Mutating a nanobody against a Chitinophagaceae response regulator

The target, a response regulator from Chitinophagaceae or possibly one domain of it, has this sequence: MKKIILVEDDAAIRDVFSMALDPEKYEVLTYERGDSLLAGQTEVPDLFVLDKSIAGSNGLDICRFIKKSQQYHLVPVVILSASPDIVTSARQAGADDTITKPFTLKTLRTVIEKYTTQQG

The starting binder is this nanobody: QVQLVESGGGLVQPGGSLRLSCAASRSLSGNSFEGWYRQAPGKERESVASHFGGGGTNYADSVKGRFTISRDNAKNTVYLQMNSLKPEDTAVYYCTTFDGYEYWLSWGQGTQVTVSS

Co-folded model of the target and the binder:
Amino acid sequence: MKKIILVEDDAAIRDVFSMALDPEKYEVLTYERGDSLLAGQTEVPDLFVLDKSIAGSNGLDICRFIKKSQQYHLVPVVILSASPDIVTSARQAGADDTITKPFTLKTLRTVIEKYTTQQG
Amino acid sequence: QVQLVESGGGLVQPGGSLRLSCAASRSLSGNSFEGWYRQAPGKERESVASHFGGGGTNYADSVKGRFTISRDNAKNTVYLQMNSLKPEDTAVYYCTTFDGYEYWLSWGQGTQVTVSS
């Protein structure tokens, strides 16, 4: 069971992540805000997925925090953004990949699998 | 661009019923997700009911047994049947859909539901 933490204030996007991924493979923990993560209070997941635009915070700033955190720094981070020009900023913040909104289920599942599957 | 238009809201007494409709500007055939959401003044938009093909149907605990999501493919319409309405159900209701072949997630203007004695 791979654990995914999603920080996303859009309820429909949280529902899509929770319902579109195989529940036998993935446990999705959703947060509307980054507060608990920034306080070091979330579990260590196998993958973070962060909306770039979250109420009260910037997903790139959360990504920078994750990548400097002794607790979280080894965990891959994927940034969700409505802006296709996010790639450079996300890379500079230390993100491992990006997904542009709107996205297909194929894209979602492909990226999730890429960062949750160990190479043998 | 897909347009989603919510309708069917209004003023209703506690215990009453309403059926909300969500009409899509294009065919919904093959859609893998539809959902109803609501936002009361000063609150975040919250999930009310959602359906994912192959994944089932979910309802918020506060509406279980009272609300039912459904879909009419011939009419390109998603419905929310709301029974036993309570003042706490007062909100603007929104629908959205996610098509695995045509990825769009958009919000309409919503439809106001007011439950008041």
């Amino acid at each position: 069971m791979k654990k995914i933490i999603l920080v996303e204030d859009d309820a429909a996007i949280r529902d899509v992540f929770s319902m579109a991924l195989d529940p036998e493979k993935y446990e999705v923990l959703t947060y509307e805000r980054g507060d608990s993560l920034l306080a070091g209070q979330t579990e260590v997941p196998d993958l973070f997925v962060l909306d770039k635009s979250i109420a009260g915070s910037n997903g790139l700033d959360i990504c920078r925090f994750i990548k400097k955190s002794q607790q979280y720094h080894l965990v891959p981070v994927v940034i969700l953004s409505a802006s296709p020009d996010i790639v450079t900023s996300a890379r500079q913040a230390g993100a491992d990949d990006t997904i542009t909104k709107p996205f297909t289920l194929k894209t979602l599942r492909t990226v999730i699998e890429k960062y949750t599957t160990q190479q043998g | 661009q897909v347009q989603l238009v919510e309708s069917g809201g209004g003023l209703v007494q506690p215990g009453g019923s309403l059926r909300l409709s969500c009409a899509a500007s294009r065919s919904l055939s093959g859609n893998s997700f539809e959902g109803w959401y609501r936002q009361a003044p000063g609150k975040e938009r919250e999930s009310v009911a959602s359906h994912f093909g192959g994944g089932g149907t979910n309802y918020a605990d506060s509406v279980k047994g009272r609300f039912t999501i459904s879909r009419d493919n011939a009419k390109n319409t998603v419905y929310l049947q709301m029974n036993s309405l309570k003042p706490e159900d007062t909100a603007v209701y929104y629908c959205t859909t996610f098509d695995g072949y045509e990825y769009w997630l958009s919000w309409g203007q919503g439809t106001q539901v007011t439950v008041s004695s």

The site takes in the target's helical residues A11 to V16, M19, A20, L105 and R109, along with its loop residues D10, E32, A82 and K101 to T104. Each chain is numbered sequentially, so the nanobody follows no antibody numbering scheme. All structures and outcomes here are predicted by computation, and real binding may differ. Every round mutates the binder and compares the result with the current lead, initially the starting nanobody, which cannot be placed on the target with confidence.

Is the binder predicted to be weaker or stronger with F52D, in CDR2? Weaker. The mutation trades an aromatic ring for a short, negatively charged side chain. Neither version has a reliable pose, so no contact explains the drop, although aspartate is generally costly to bury. The mutation is discarded.

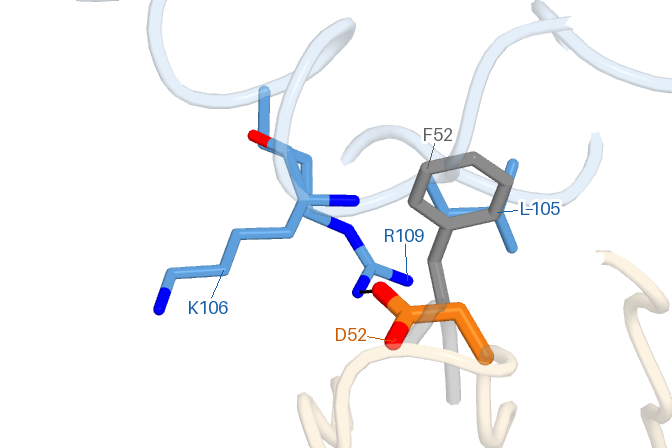
F52D near target L105, K106 and R109, with the old binder overlaid on the new pose, the old side chain in gray, the new one in orange and target residues in blue. Only one of the repeated predictions is pictured each time, with dashes for its possible hydrogen bonds; the discussion ignores those that don't recur across predictions.

Should the pair S50D, in CDR2, and G100T, in CDR3, be avoided? Yes, predicted binding drops. One mutation adds a charge and the other puts a branched side chain on a flexible glycine position. The pose remains uncertain and their effects cannot be separated, so the starting nanobody stays the current lead.

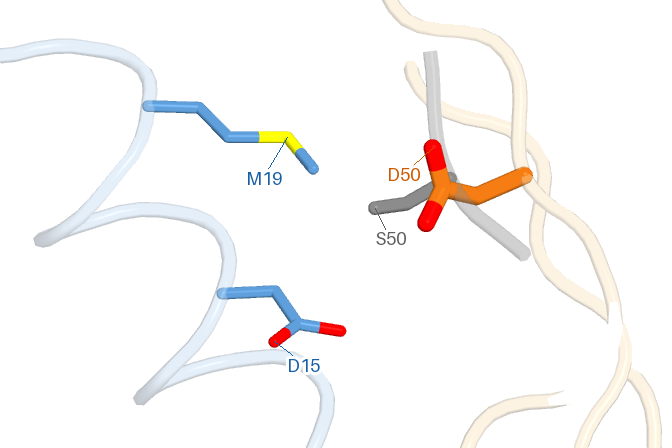
S50D with target D15 and M19.

Relative to the current lead, would F98D in CDR3 be expected to raise or lower binding? Lower it, most likely. Again a large hydrophobic ring gives way to a carboxylate. Losing nonpolar surface is a plausible cause, but there is no dependable pose to check it against. F98 is retained.

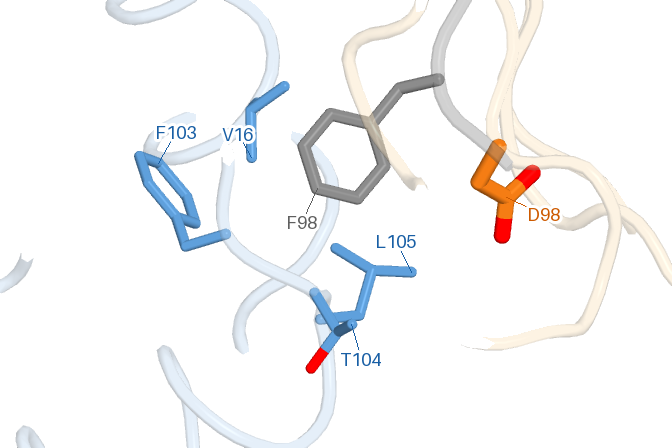
F98D with target V16, F103, T104 and L105.

Does F33L, in CDR1, make the modelled association less stable? Yes, it becomes less stable. Leucine is hydrophobic too, so the flat shape or greater size of phenylalanine may matter here. The binder's placement is still unresolved, and the mutation is set aside.

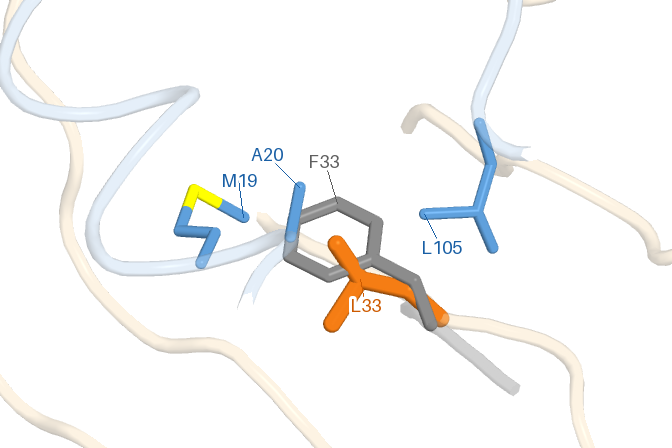
F33L near target M19, A20 and L105, with the old binder overlaid on the new pose.

Does the binder come out weaker or stronger in the prediction with F52A? Neither, and the current lead stands. No trustworthy pose appears with either residue. Since alanine is tolerated where aspartate is not, the trouble with F52D probably lies in the added charge more than in the missing ring.

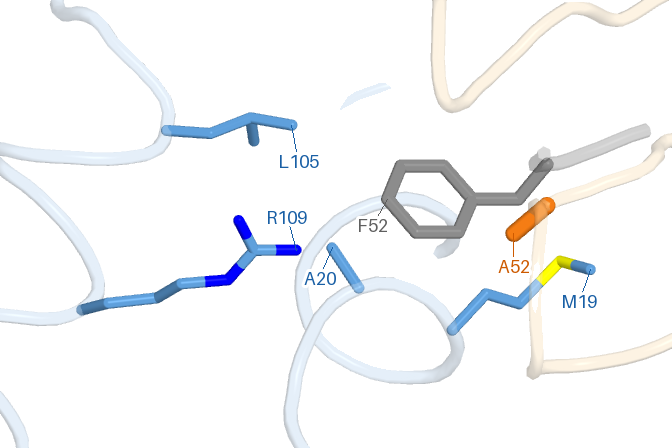
F52A with target M19, A20, L105 and R109.

Should Y103M, in CDR3, be avoided? No, it boosts predicted binding. A credible pose now emerges, with the binder's M103 resting against the target's F103. Methionine is nonpolar and flexible, and may settle against this loop in a way that the rigid tyrosine ring cannot. This design becomes the current lead.

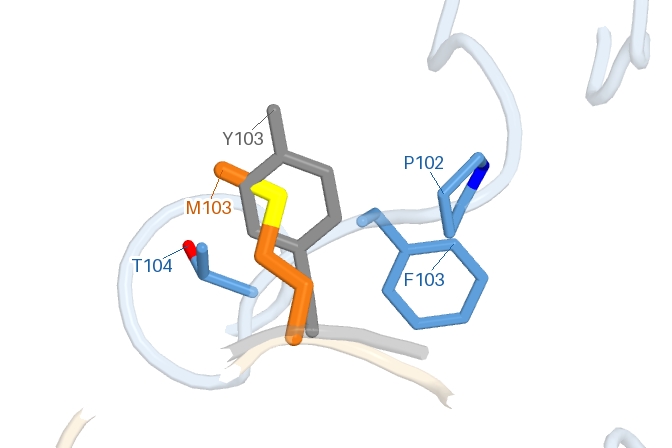
Y103M with target P102, F103 and T104.

Would the CDR3 mutations Y101D and L105P together be expected to raise or lower binding? Raise it, most likely. Beforehand, neither binder position holds a consistent contact with the target. Afterward, D101 only grazes target F103 and T104, while P105 sits against target A12 and I13, and the binder's framework residue W107 gains a hydrogen bond to target D10.

Proline offers a compact nonpolar ring suited to those small and aliphatic neighbors, and it may also stiffen CDR3. Its contacts are the more substantial, but the mutations arrive together, so neither can be given the credit. Both are carried forward.

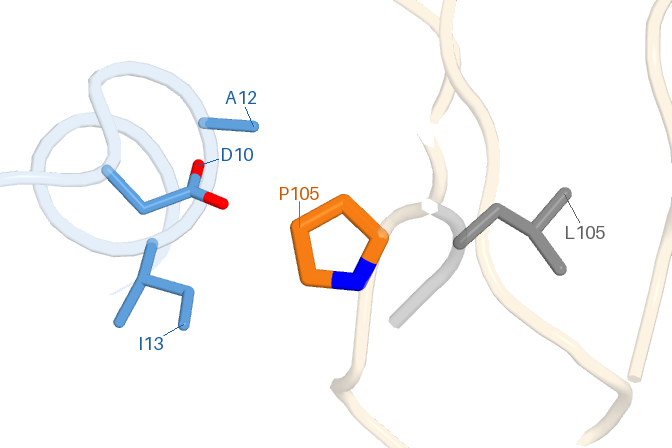
L105P near target D10, A12 and I13, with the old binder overlaid on the new pose.

Does F52L make the predicted association less stable? No, it becomes more stable. In the current lead, the binder's F52 lies against target M19, A20 and L105. Leucine keeps the first two contacts and gives up the third, while the binder's S50 comes to touch target M19. The smaller hydrophobic side chain may let CDR2 sit more comfortably on the helix, though the contacts alone do not settle the reason. L52 joins the current lead.

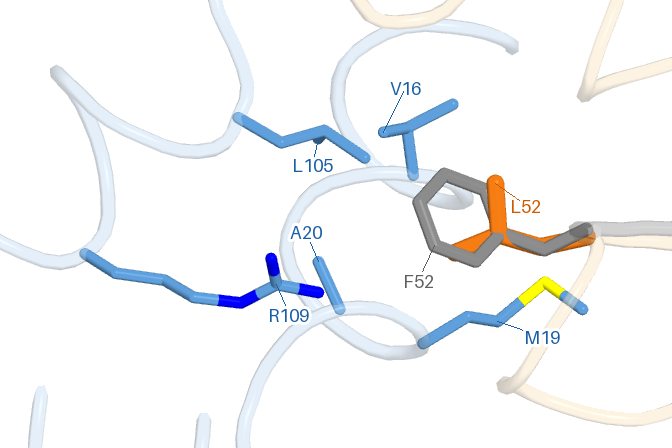
F52L with target V16, M19, A20, L105 and R109.

Weaker or stronger, by prediction: the binder with F33I and S50N? Weaker. The pose shifts, and binder position 33 moves from target D15 and V16 to M19 and A20, while N50 touches target M19 as serine did. The binder's F98, M103 and W104 pick up target L105, P102 and A12 respectively, but its L52 loses target A20 and its M103 loses target V16 and L105.

The new contacts apparently fail to repay the old ones. The result agrees with F33L in hinting that position 33 prefers its ring, though S50N could also be responsible. Neither mutation is kept.

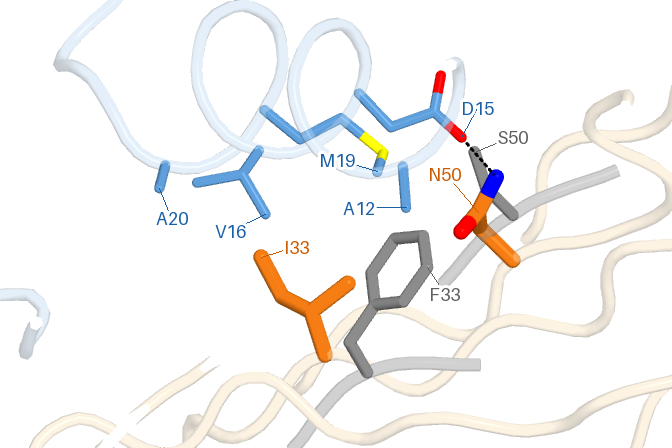
F33I and S50N with target A12, D15, V16, M19 and A20.

Should T96I and F98H, both in CDR3, be avoided as a pair? Yes, predicted binding drops sharply. In the current lead, T96 just brushes target A12 and F98 presses on target V16; with both mutations, the binder no longer has a convincing pose. A polar histidine is plausibly a poor partner for valine, and isoleucine may add unwelcome bulk, but this round cannot divide the blame. The pair is dropped.

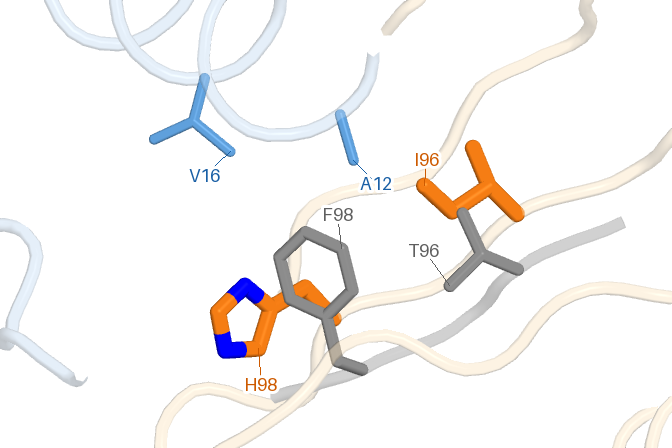
T96I and F98H with target A12 and V16.

Relative to the current lead, would F33M be expected to raise or lower binding? Lower it, most likely, and by a lot. Methionine reaches the same target residues as phenylalanine, D15 and V16, so the local contacts do not explain the loss. The visible changes are in CDR3: binder M103 loses target L105, W104 loses target K101 and P105 loses target D10, while F98 gains target L105.

One reading is that the ring at 33 helps hold CDR3 in position, which would fit the poor showing of the leucine and isoleucine designs as well. F33 stays.

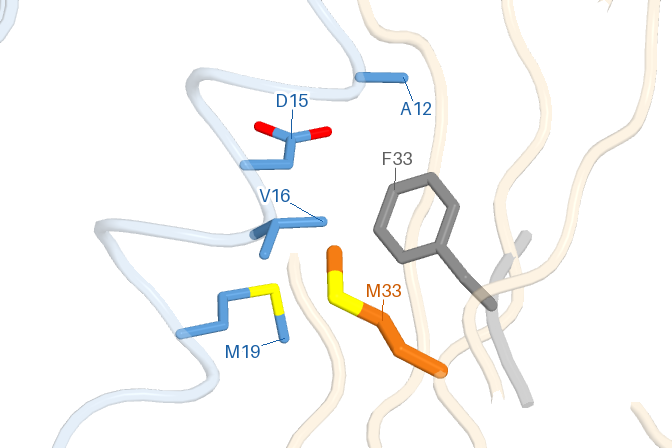
F33M with target A12, D15, V16 and M19.

Does G100T on its own make the modelled association less stable? No, it becomes more stable. The binder's G100 already forms a backbone-to-backbone hydrogen bond with target L105. Threonine preserves that bond and adds side-chain packing against the same leucine, and the binder's F33 and F98 both reach target A12.

A small branched side chain may steady the loop while supplying surface that glycine lacks. The earlier loss alongside S50D could therefore reflect the aspartate, or a binder that had yet to find a pose. T100 enters the current lead.

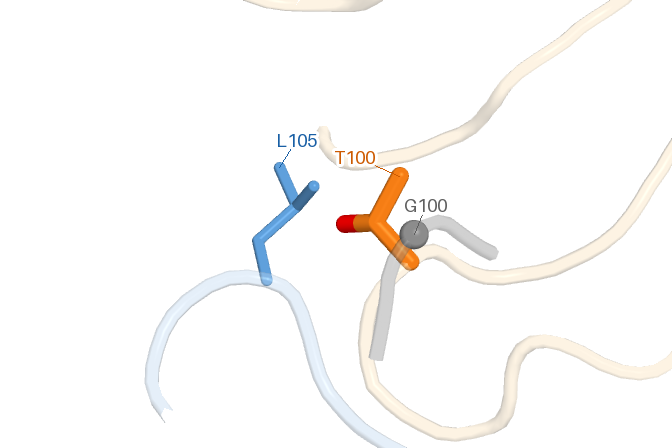
G100T with target L105.

With F98Y, is predicted binding weaker or stronger? Much weaker, although only a hydroxyl is added. The ring still meets target V16 but loses A12. Elsewhere in CDR3, T100 loses its backbone hydrogen bond to target L105, E102 comes off target P102, and M103 comes off target V16.

The position seems to have little tolerance for a polar group, in keeping with the aspartate and histidine designs, and accommodating this one may displace the loop. The current lead keeps phenylalanine.

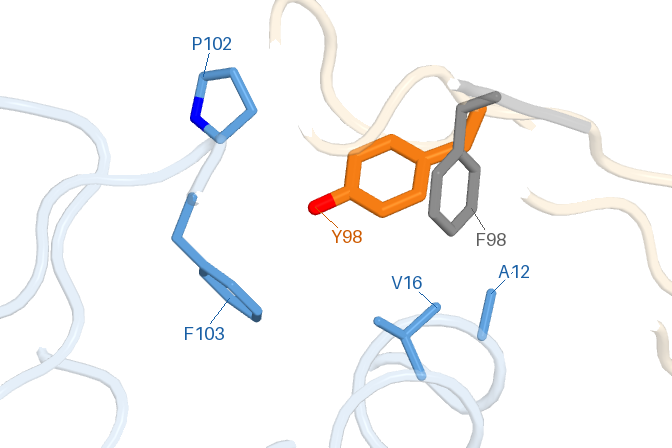
F98Y with target A12, V16, P102 and F103.

Should G56F, in CDR2, combined with M103Y be avoided? Yes, predicted binding falls steeply. Binder position 56 makes only glancing contact with target M19, whether it is glycine or phenylalanine. By contrast, M103 packs against target V16, F103, T104 and L105 and forms a backbone hydrogen bond with target F103, whereas the restored tyrosine holds no lasting contact. Binder E102 also loses target P102 and P105 loses target D10, with W104 gaining target I13.

Given the earlier gain from Y103M alone, removing methionine is the likelier cause, though G56F is never tested separately. Both are discarded.

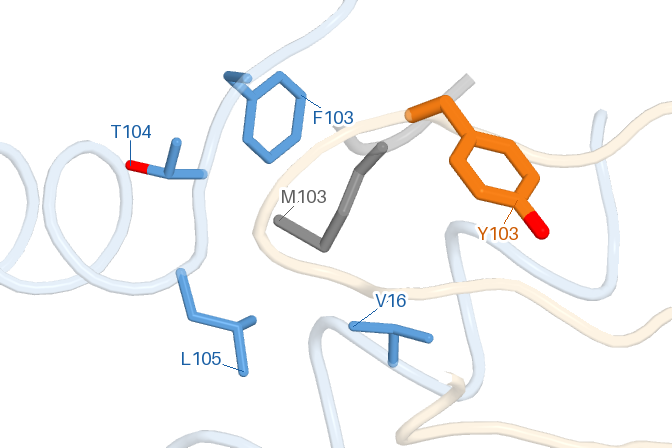
M103Y with target V16, F103, T104 and L105.

Would G56I be expected to raise or lower binding? Neither; it would likely leave binding about the same. Isoleucine turns glycine's faint touch on target M19 into real packing. The contacts do not show why this brings no gain, but giving up glycine's backbone freedom might offset it. The current lead keeps G56.

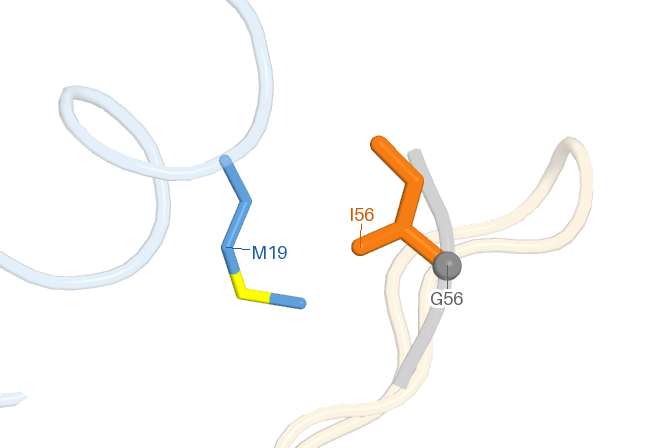
G56I with target M19.

Does T96I alone make the predicted association less stable? Yes, it becomes less stable. Isoleucine packs against target A12, which threonine hardly reaches, and binder W107 gains packing on target D10. However, the binder's F33 and F98 both lose A12, so the larger side chain may be crowding the two rings away.

T96 is retained. The loss is milder than with T96I and F98H together, which suggests that histidine added harm of its own, although the current lead has changed in between.

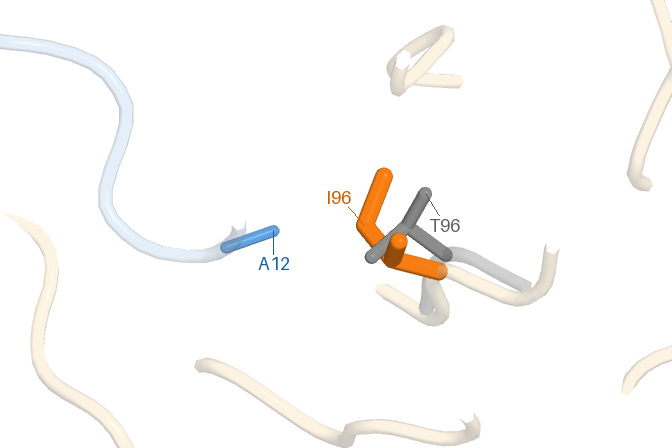
T96I with target A12.

Weaker or stronger in the prediction: the binder with L52F and G55I, both in CDR2? Stronger. The restored F52 covers target V16 and L105 as well as the M19 and A20 that leucine reached, and I55 packs on target M19, which glycine only skimmed. Binder W107 gains packing on target D10, while S50 loses target M19 and F33 and F98 lose target A12.

Broader hydrophobic coverage of the helix may outweigh those losses. Leucine outperformed phenylalanine earlier, so the ring's value may depend on I55 or T100, or I55 may supply the gain itself; no variant separates these possibilities. Both mutations are kept.

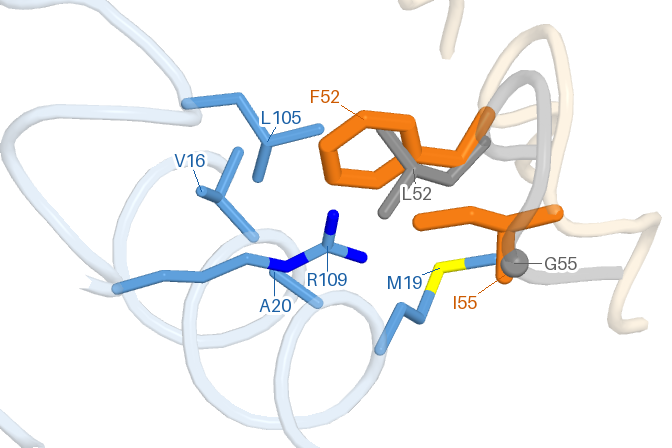
L52F and G55I with target V16, M19, A20, L105 and R109.

That design is the best overall, with a confidently modelled interface and far better predicted binding than the start. It carries G55I, G100T, Y101D, Y103M and L105P, with position 52 back at phenylalanine.

Its sequence is: QVQLVESGGGLVQPGGSLRLSCAASRSLSGNSFEGWYRQAPGKERESVASHFGGIGTNYADSVKGRFTISRDNAKNTVYLQMNSLKPEDTAVYYCTTFDTDEMWPSWGQGTQVTVSS

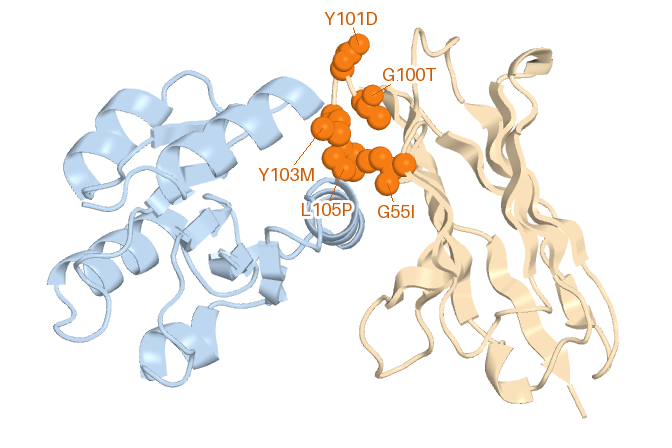
The whole final complex, with the target in pale blue, the binder in pale orange and the side chains that differ from the start as orange spheres.

Against this target, the predictions favor nonpolar cover for the patch formed by its V16, M19, A20 and L105. On the binder, that means phenylalanine at 33 and 98, and a hydrophobic residue at 52: leucine, or phenylalanine accompanied by I55. They also favor a CDR3 that follows the target's K101 to L105 stretch, with flexible methionine at 103 and small threonine at 100, both making backbone hydrogen bonds. Proline at 105, introduced with D101, fits against target D10, A12 and I13.

Several unmutated binder residues complete the modelled interface, though their importance is untested. E102 rests on target P102, W104 on target A82, K101 and P102, and N58 on target M19. In the framework, Y37 and S47 hydrogen-bond to target D15 and W107 to target D10, while E44 lies near the like charge of target E32.

The predictions argue against aspartate at binder position 52, polar groups at 98, aliphatic replacements for F33, tyrosine at 103 and the extra bulk of isoleucine at 96. An added contact, as at 56 or 96, is not enough by itself, and the designs that fare worst disturb CDR3's hold on the target or lose the pose altogether.